The surface this nanobody covers is a largely hydrophobic patch on an M48 family metallopeptidase from Moraxellaceae, possibly a single domain of the full protein. Helices and strands line the patch with leucines and other small or aliphatic side chains, and the start of the target chain runs along one edge.

Target sequence: MPSLLSQWQPKVGKKAAAIRLRQMSSRWGSCNTLSEKITLNTHLASYPLGCLAYVLVHELCHLYHANHSANFWKSVENAMPDYKYWHDLLK

Starting nanobody: QVQLQESGGGLVQAGGSLRLSCAASGNPDDLLFMGWYRQAPGKEREFVAAINLGGSTDYADSVKGRFTISRDNAKNTVYLQMNSLKPEDTAVYYCASIISGYWGQGTQVTVSS

In silico complex, binder last:
């Protein structure tokens, strides 16, 4: 599995069962918390690589927290302290 | 599916330069995120550089400032310009389709002191 996954999964502390690329019309990514499969939007290929990394971290953190609670964002910040910079580029 | 073919490896003196090429073919969605990895004998394969379709790049700390990844989207070709080569850069270099998980056969780079 290419190094993007191997860099960020240990920092989050969770592994996805599978990660794939798909075109998505309304989201940058998704996490099926039952199957633990993550989907990343192919449109991320038009954005800096930090954006791809951020979306991966975001979706991995859904394996801890289903909702975008304070604890969810704490998990994201713990794995990627500079996440807001990349998040803001995706607006 | 995806085929990746590396070329441009060889023997070079320390301080020298090489340019690696990776000819890619297959489903365009699998070529969006491309990269170079390397594996020295007895070591794990390690990340070197990545580039996306839009030209955004990332590098391992050990190669920043010396290596440059680029791509020619019309030719579906990814390049790695390696300058100021050191003996520790000696490895088999692999082209990869990142996320989608395809690998080339590798090309040997040997840097003599």
């Amino acid at each position: 599995m290419p190094s993007l996954l191997s860099q960020w999964q240990p920092k989050v502390g969770k592994k996805a069962a599978a990660i794939r690329l798909r075109q998505m019309s309304s989201r940058w990514g998704s996490c099926n918390t039952l199957s633990e499969k993550i989907t990343l939007n192919t449109h991320l290929a038009s954005y800096p690589l930090g954006c791809l990394a951020y979306v991966l971290v975001h979706e991995l953190c859904h394996l801890y927290h289903a909702n975008h609670s304070a604890n969810f964002w704490k998990s994201v910040e713990n794995a990627m302290p500079d996440y807001k910079y990349w998040h803001d580029l995706l607006k | 599916q995806v085929q990746l073919q590396e070329s441009g490896g060889g023997l070079v003196q320390a301080g020298g330069s090489l340019r690696l090429s990776c000819a890619a073919s297959g489903n365009p969605d699998d070529l969006l995120f491309m990269g170079w990895y390397r594996q020295a004998p007895g070591k794990e394969r390690e990340f070197v550089a990545a580039i996306n379709l839009g030209g955004s790049t990332d590098y391992a700390d050990s190669v920043k400032g010396r290596f440059t990844i680029s791509r020619d989207n019309a030719k579906n070709t990814v390049y790695l310009q390696m300058n100021s080569l050191k003996p520790e850069d000696t490895a088999v270099y692999y082209c990869a389709s990142i996320i989608s998980g395809y690998w080339g056969q590798g090309t040997q780079v040997t840097v003599s002191s």

All structures and outcomes here are computed predictions of the interface, and none has been checked by experiment. Residues are numbered sequentially along each chain, without an antibody numbering scheme.

In the starting design, the binder's F33 in CDR1 sits among target L21, L44, A45, L49 and L52. In CDR2, N52, G54 and S56 hydrogen bond to the target backbone at A45, Y47 and L49. CDR3 reaches target P2 and L21, while framework residues Y37 and F47 lie against target S3.

The first variant makes two CDR1 replacements, D29G and L32I. D29 only grazes target L21, and L32 rests on target T42 and A45. The variant ranks lower, and the prediction cannot place it reliably. Glycine may loosen the loop, or isoleucine's branch near the backbone may fit poorly. The starting design is kept.

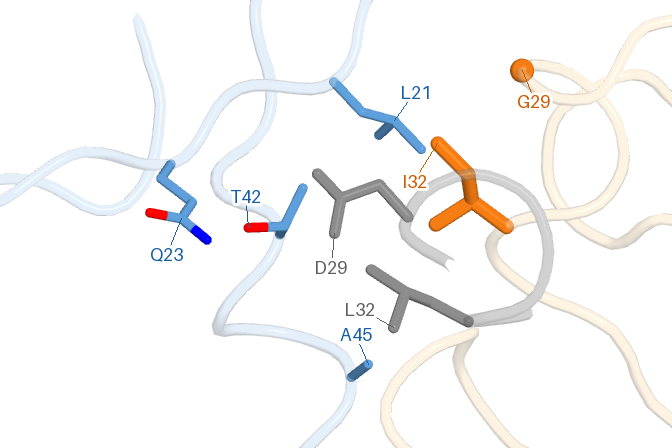
L32I and D29G near target L21, T42 and A45, with old side chains in gray, new ones in orange and target residues in blue. Each close-up shows one of several predicted models, with close polar atoms joined by dashes; some don't hold up in repeat predictions, and the text doesn't count them.

Next, L32F is paired with N52H. Binder L32 lies on target T42 and A45, while N52 in CDR2 hydrogen bonds to the backbone of target A45 and Y47. This pair comes out behind, with no dependable pose. Both new side chains are rings, which may be hard to accommodate so close to the target's helix.

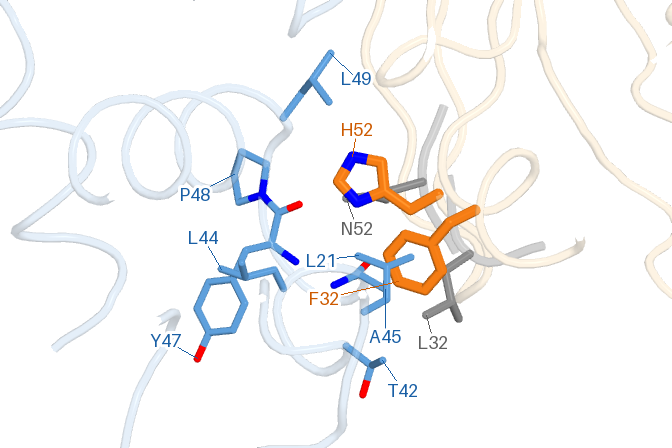
N52H and L32F beside target T42, A45 and Y47.

A50L and N52F both alter CDR2, where A50 brushes target L49 and N52 bonds to the target backbone. The prediction ranks the variant lower and finds no clear docking position. Phenylalanine cannot make asparagine's side-chain hydrogen bonds, and the added bulk at either position could hold the loop away.

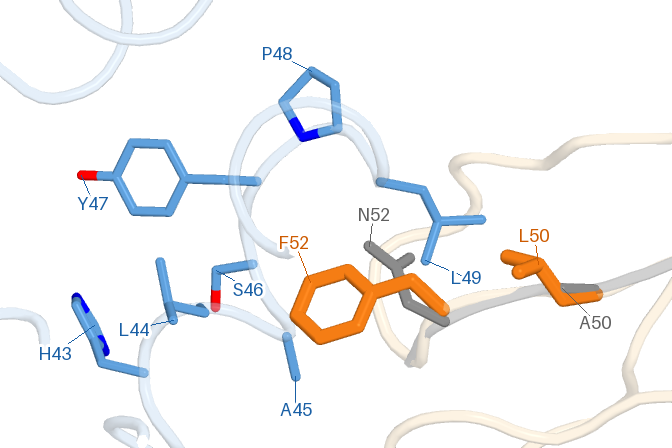
N52F and A50L laid onto the earlier design's pose, near target A45, Y47 and L49.

In CDR3, I99Y replaces an isoleucine that leans on target L21. On its own, this replacement puts the design behind and leaves its placement uncertain. A large ring with a polar tip probably suits this aliphatic part of the target poorly.

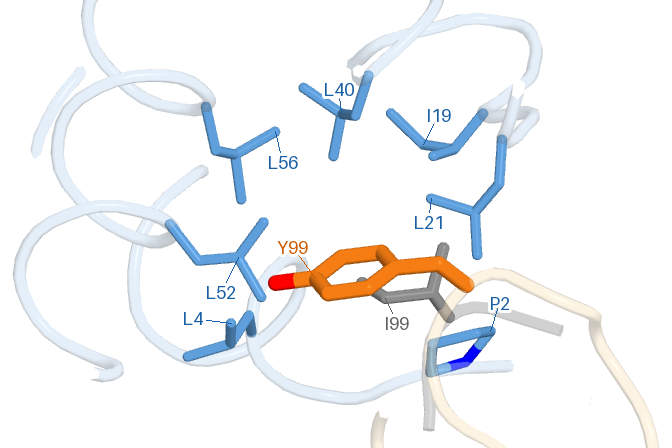
I99Y among target I19, L21, L40 and L52.

Another variant combines A50I in CDR2 with S97N in CDR3. The old residues make only glancing contact, A50 with target L49 and S97 with target P2. It ranks lower, without a reliable pose. Such faint contacts explain little, though both positions may lack room for larger side chains.

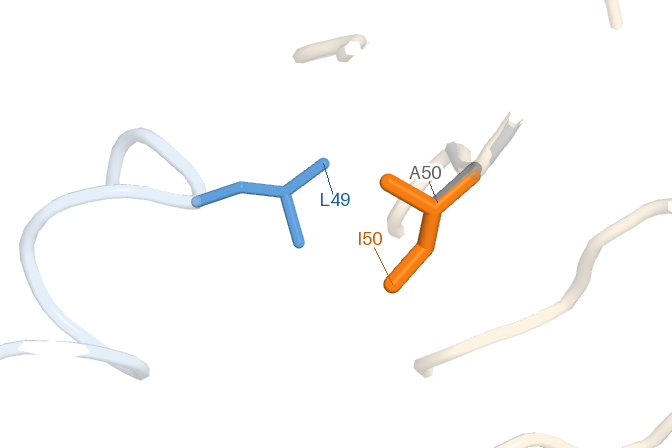
A50I laid onto the earlier design's pose, next to target L49.

L53W changes a CDR2 leucine that hardly reaches target A45. The ranking stays about level, so the starting design remains the best design so far. Tryptophan makes the same marginal contact, which suggests that this side chain points mostly away from the target.

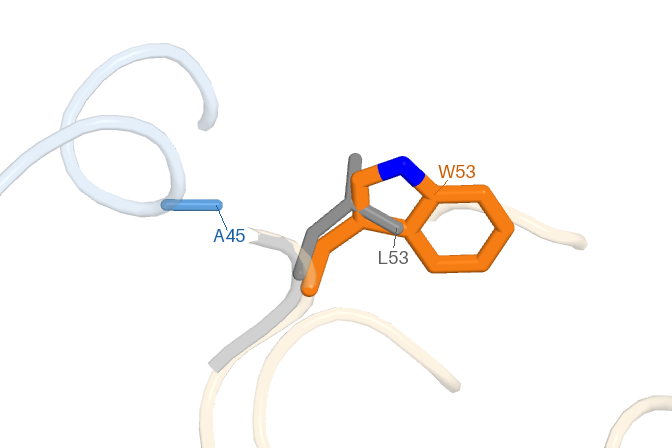
L53W near target A45.

L32G and F33Y change neighbors in CDR1: L32 covers target T42 and A45, and F33 nestles among the target's leucines. The variant falls behind in the prediction, and no convincing complex emerges. Glycine gives up the leucine's packing, while tyrosine would bring a hydroxyl into a greasy pocket. Either could be responsible.

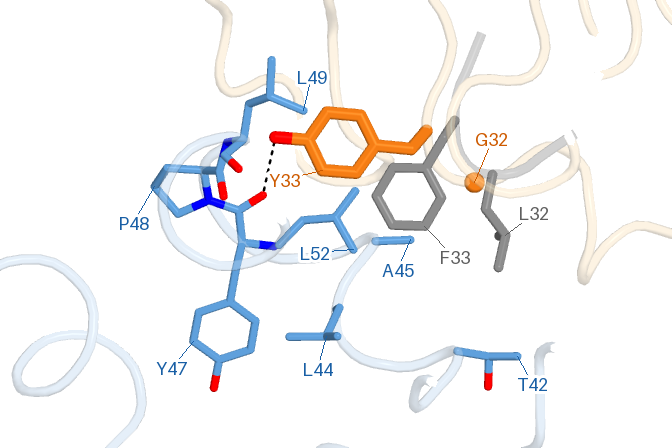
F33Y and L32G against target T42, L44, A45, L49 and L52.

Two CDR3 replacements follow, I99V and G101D. I99 rests against target L21, and G101 has no consistent contact. This variant ranks higher and becomes the best design so far, so both replacements carry forward. Although smaller, V99 touches target L5 and L52 as well as L21, perhaps because the loop settles closer. D101 hydrogen bonds to the backbone of target M1 and lies against P2, giving the loop a polar anchor. Because they arrive together, neither can take sole credit.

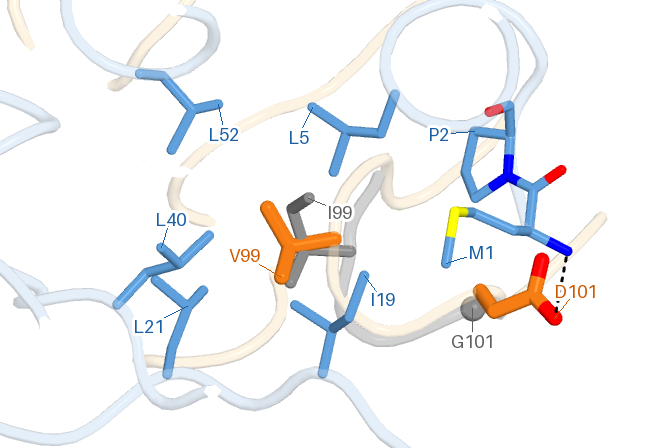
I99V and G101D with target M1, P2, L5, L21 and L52.

On this new background, F33M is combined with N52F. F33 fills the pocket around target L44, L49 and L52, and N52 holds the target backbone at A45 and Y47. The design comes out far behind, with no trustworthy pose. Flexible methionine may fill the pocket less well than a flat ring, and the asparagine's side-chain bonding disappears at the same time.

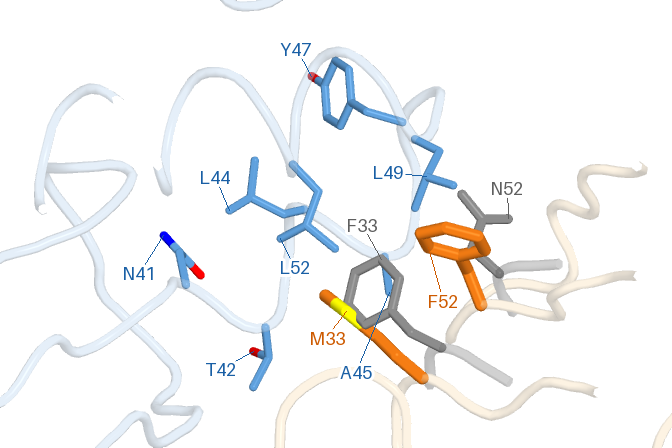
F33M and N52F near target L44, A45, Y47, L49 and L52.

D29S and V99F alter CDR1 and CDR3. D29 skims target L21 and T42, while V99 sits against target L5, L21 and L52. The result ranks lower and is set aside. S29 still skims target L21, F99 extends its reach to target I19 and L40, and binder S56 gains contact with target P48. However, binder I98 loses target L4 and binder W103 loses target P2. The ring may wedge CDR3 away from the start of the target chain, so touching more residues need not mean fitting better.

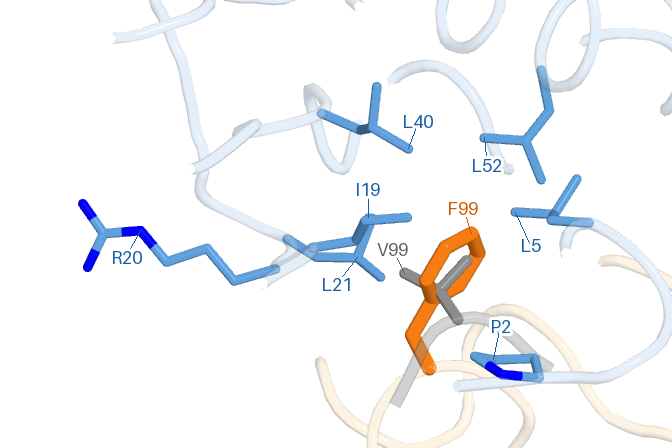
V99F among target L5, I19, L21, L40 and L52.

F33L replaces the ring in the leucine-lined pocket, and S100R replaces a CDR3 serine that scarcely meets target L21. Together they rank far lower, and the binder's position becomes uncertain. Leucine is hydrophobic but may leave the pocket underfilled, and a long, charged arginine may be unwelcome beside this nonpolar patch.

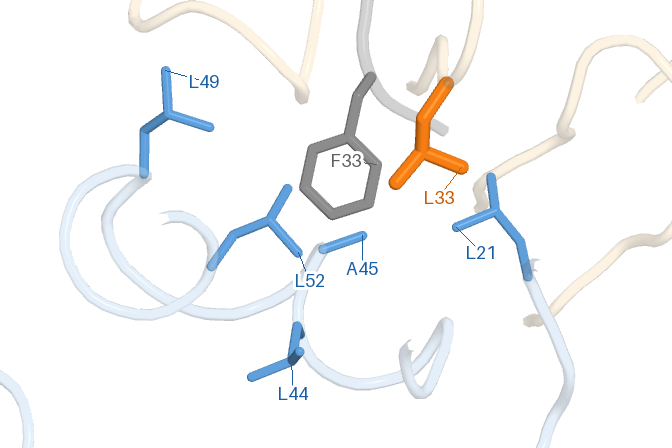
F33L facing target L21, L44, A45, L49 and L52.

N52S and L53Y are adjacent in CDR2. N52 bonds to the backbone of target A45 and Y47, and L53 just brushes target A45. This variant comes out far ahead, and both replacements join the best design so far. S52 keeps the bond and the packing at target A45 but gives up the bond to Y47. Y53 remains peripheral, and binder S56 now rests on target P48. A shorter polar side chain at 52 may let the loop lie closer. The neutral result with tryptophan at 53 also points toward the serine, although no variant tests it alone.

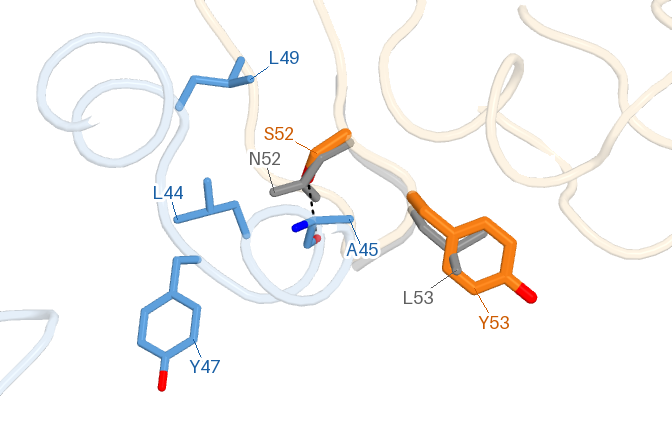
N52S and L53Y beside target A45, Y47 and L49.

I98Y changes a CDR3 residue that, in the current design, packs against target S3 and L4 and hydrogen bonds to S3 through its backbone. The design ranks higher, and the tyrosine is carried forward. Y98 keeps that packing, reaches target L52, makes a backbone-to-backbone bond with target L4 and hydrogen bonds to target Q7. Tyrosine likely suits the spot because its ring covers leucines while its hydroxyl can find a polar partner. Nearby, binder Y37 trades a bond to the target L4 backbone for one to S3, and D101 packs against target M1 as binder R45 and W103 lose touch with it.

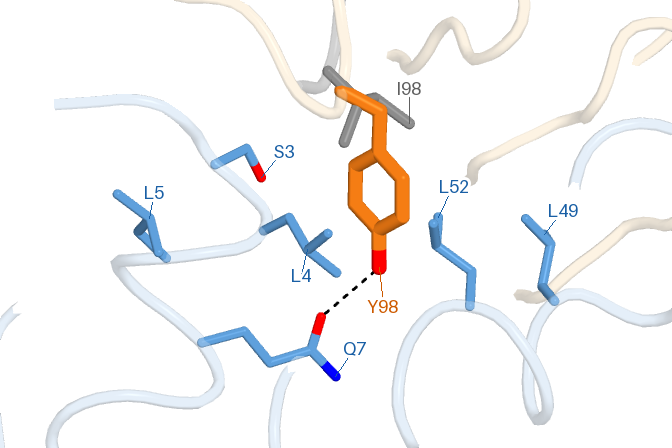
I98Y with target S3, L4, Q7 and L52.

D29F and V99I come next. By now binder D29 lies against target T42, and V99 against target I19, L21 and L52. The prediction puts this variant far behind and cannot settle on a pose. Isoleucine was tolerated at 99 in the starting design, so the phenylalanine at 29 is a plausible cause, but the revised CDR3 may also have less room.

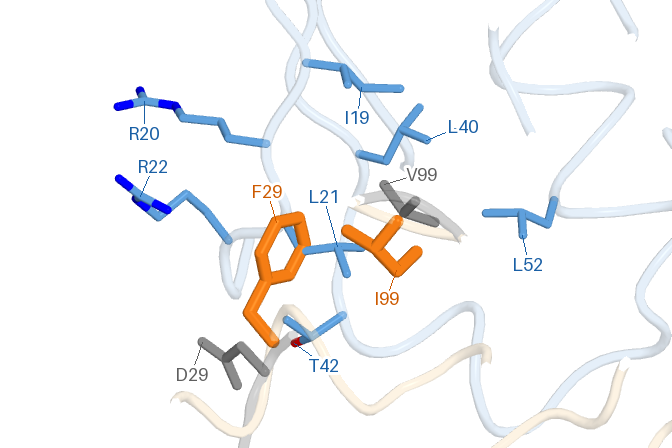
V99I and D29F laid onto the earlier design's pose, near target I19, L21, T42 and L52.

F33T and S52Y replace the ring in the target's central pocket and the serine bonded to the backbone of target A45. The variant ranks far lower, with no credible placement. Threonine is probably too small and polar for the pocket, and tyrosine too large for the space beside the target backbone.

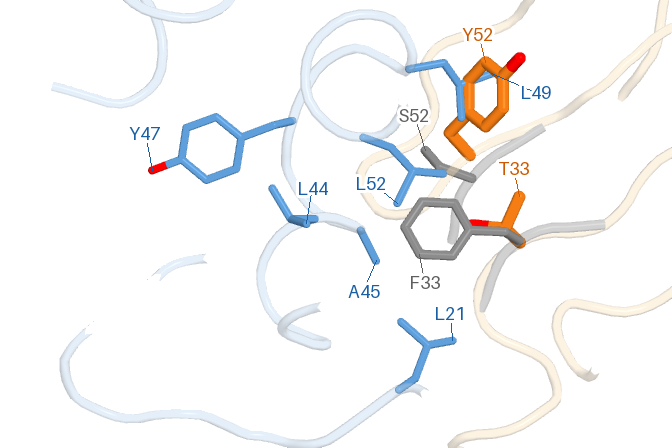
S52Y and F33T laid onto the earlier design's pose, near target L44, A45, L49 and L52.

Y98L and S100I both fall in CDR3. Y98 engages target S3, L4, Q7 and L52, whereas S100 only grazes target P2. This pair lands far behind the best design so far. L98 retains just the backbone bond to target L4, and I100 makes no lasting contact. Binder Y37 gains packing on target P2 but loses its bond to S3. Losing the tyrosine's reach and hydroxyl is the likeliest explanation.

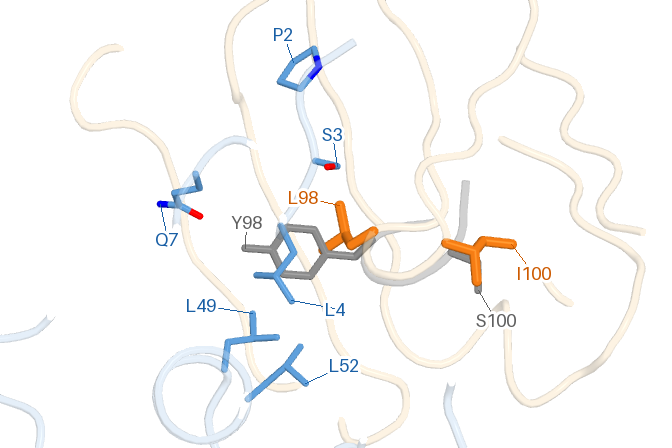
Y98L and S100I near target P2, S3, L4, Q7 and L52.

Y98I and D101G restore two starting residues in CDR3, removing the tyrosine that bonds to target L4 and Q7 and the aspartate that holds target M1 and P2. The design ranks far lower. I98 touches only target L5, G101 has no stable contact, and binder Y37 loses its bond to target S3. New contacts from binder F47 to target L4 and from V99 to target L5 do not compensate. An earlier design with I98 and D101 trailed the tyrosine version by less, which suggests that the aspartate makes its own contribution.

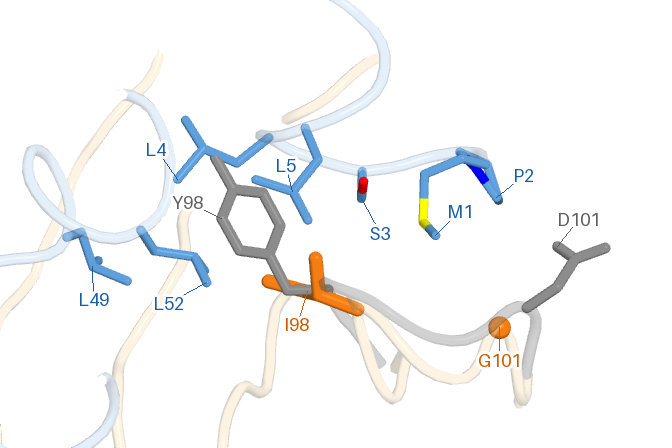
Y98I and D101G near target M1, P2, L4 and L5.

The best design overall carries N52S, L53Y, I98Y, I99V and G101D. It ranks far higher than the start, and its interface is predicted with confidence.

Final nanobody: QVQLQESGGGLVQAGGSLRLSCAASGNPDDLLFMGWYRQAPGKEREFVAAISYGGSTDYADSVKGRFTISRDNAKNTVYLQMNSLKPEDTAVYYCASYVSDYWGQGTQVTVSS

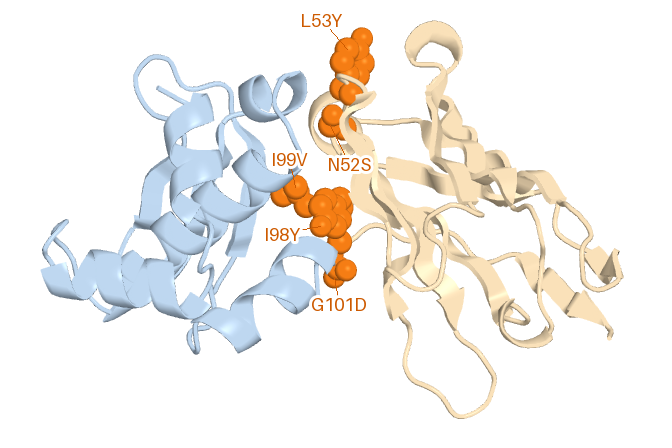
The whole final complex, with the target in pale blue, the binder in pale orange and the side chains that differ from the start as orange spheres.

Against this target, the predictions favor a hydrophobic center bordered by hydrogen bonds, many of them to the target backbone. The center is phenylalanine at binder position 33, set among target L21, L44, A45, L49 and L52, with leucine at 32 covering target T42 and A45. Every variant that changes either comes out behind, though always with a second replacement present. In CDR2, the favored arrangement is a small hydrogen-bonding residue at 52, with G54 and S56 following the target backbone, while position 53 tolerates large rings. In CDR3, it is tyrosine at 98 to span target L4, L52 and Q7, compact valine at 99 against the target's aliphatic side chains, and aspartate at 101 to hold target M1, supported by framework Y37 at target S3.

The predictions argue against rings at binder positions 52 and 99 and against giving up the tyrosine at 98. More tentatively, since these changes come only in pairs, they also disfavor replacing D29 or enlarging the small residues at 50, 97 and 100.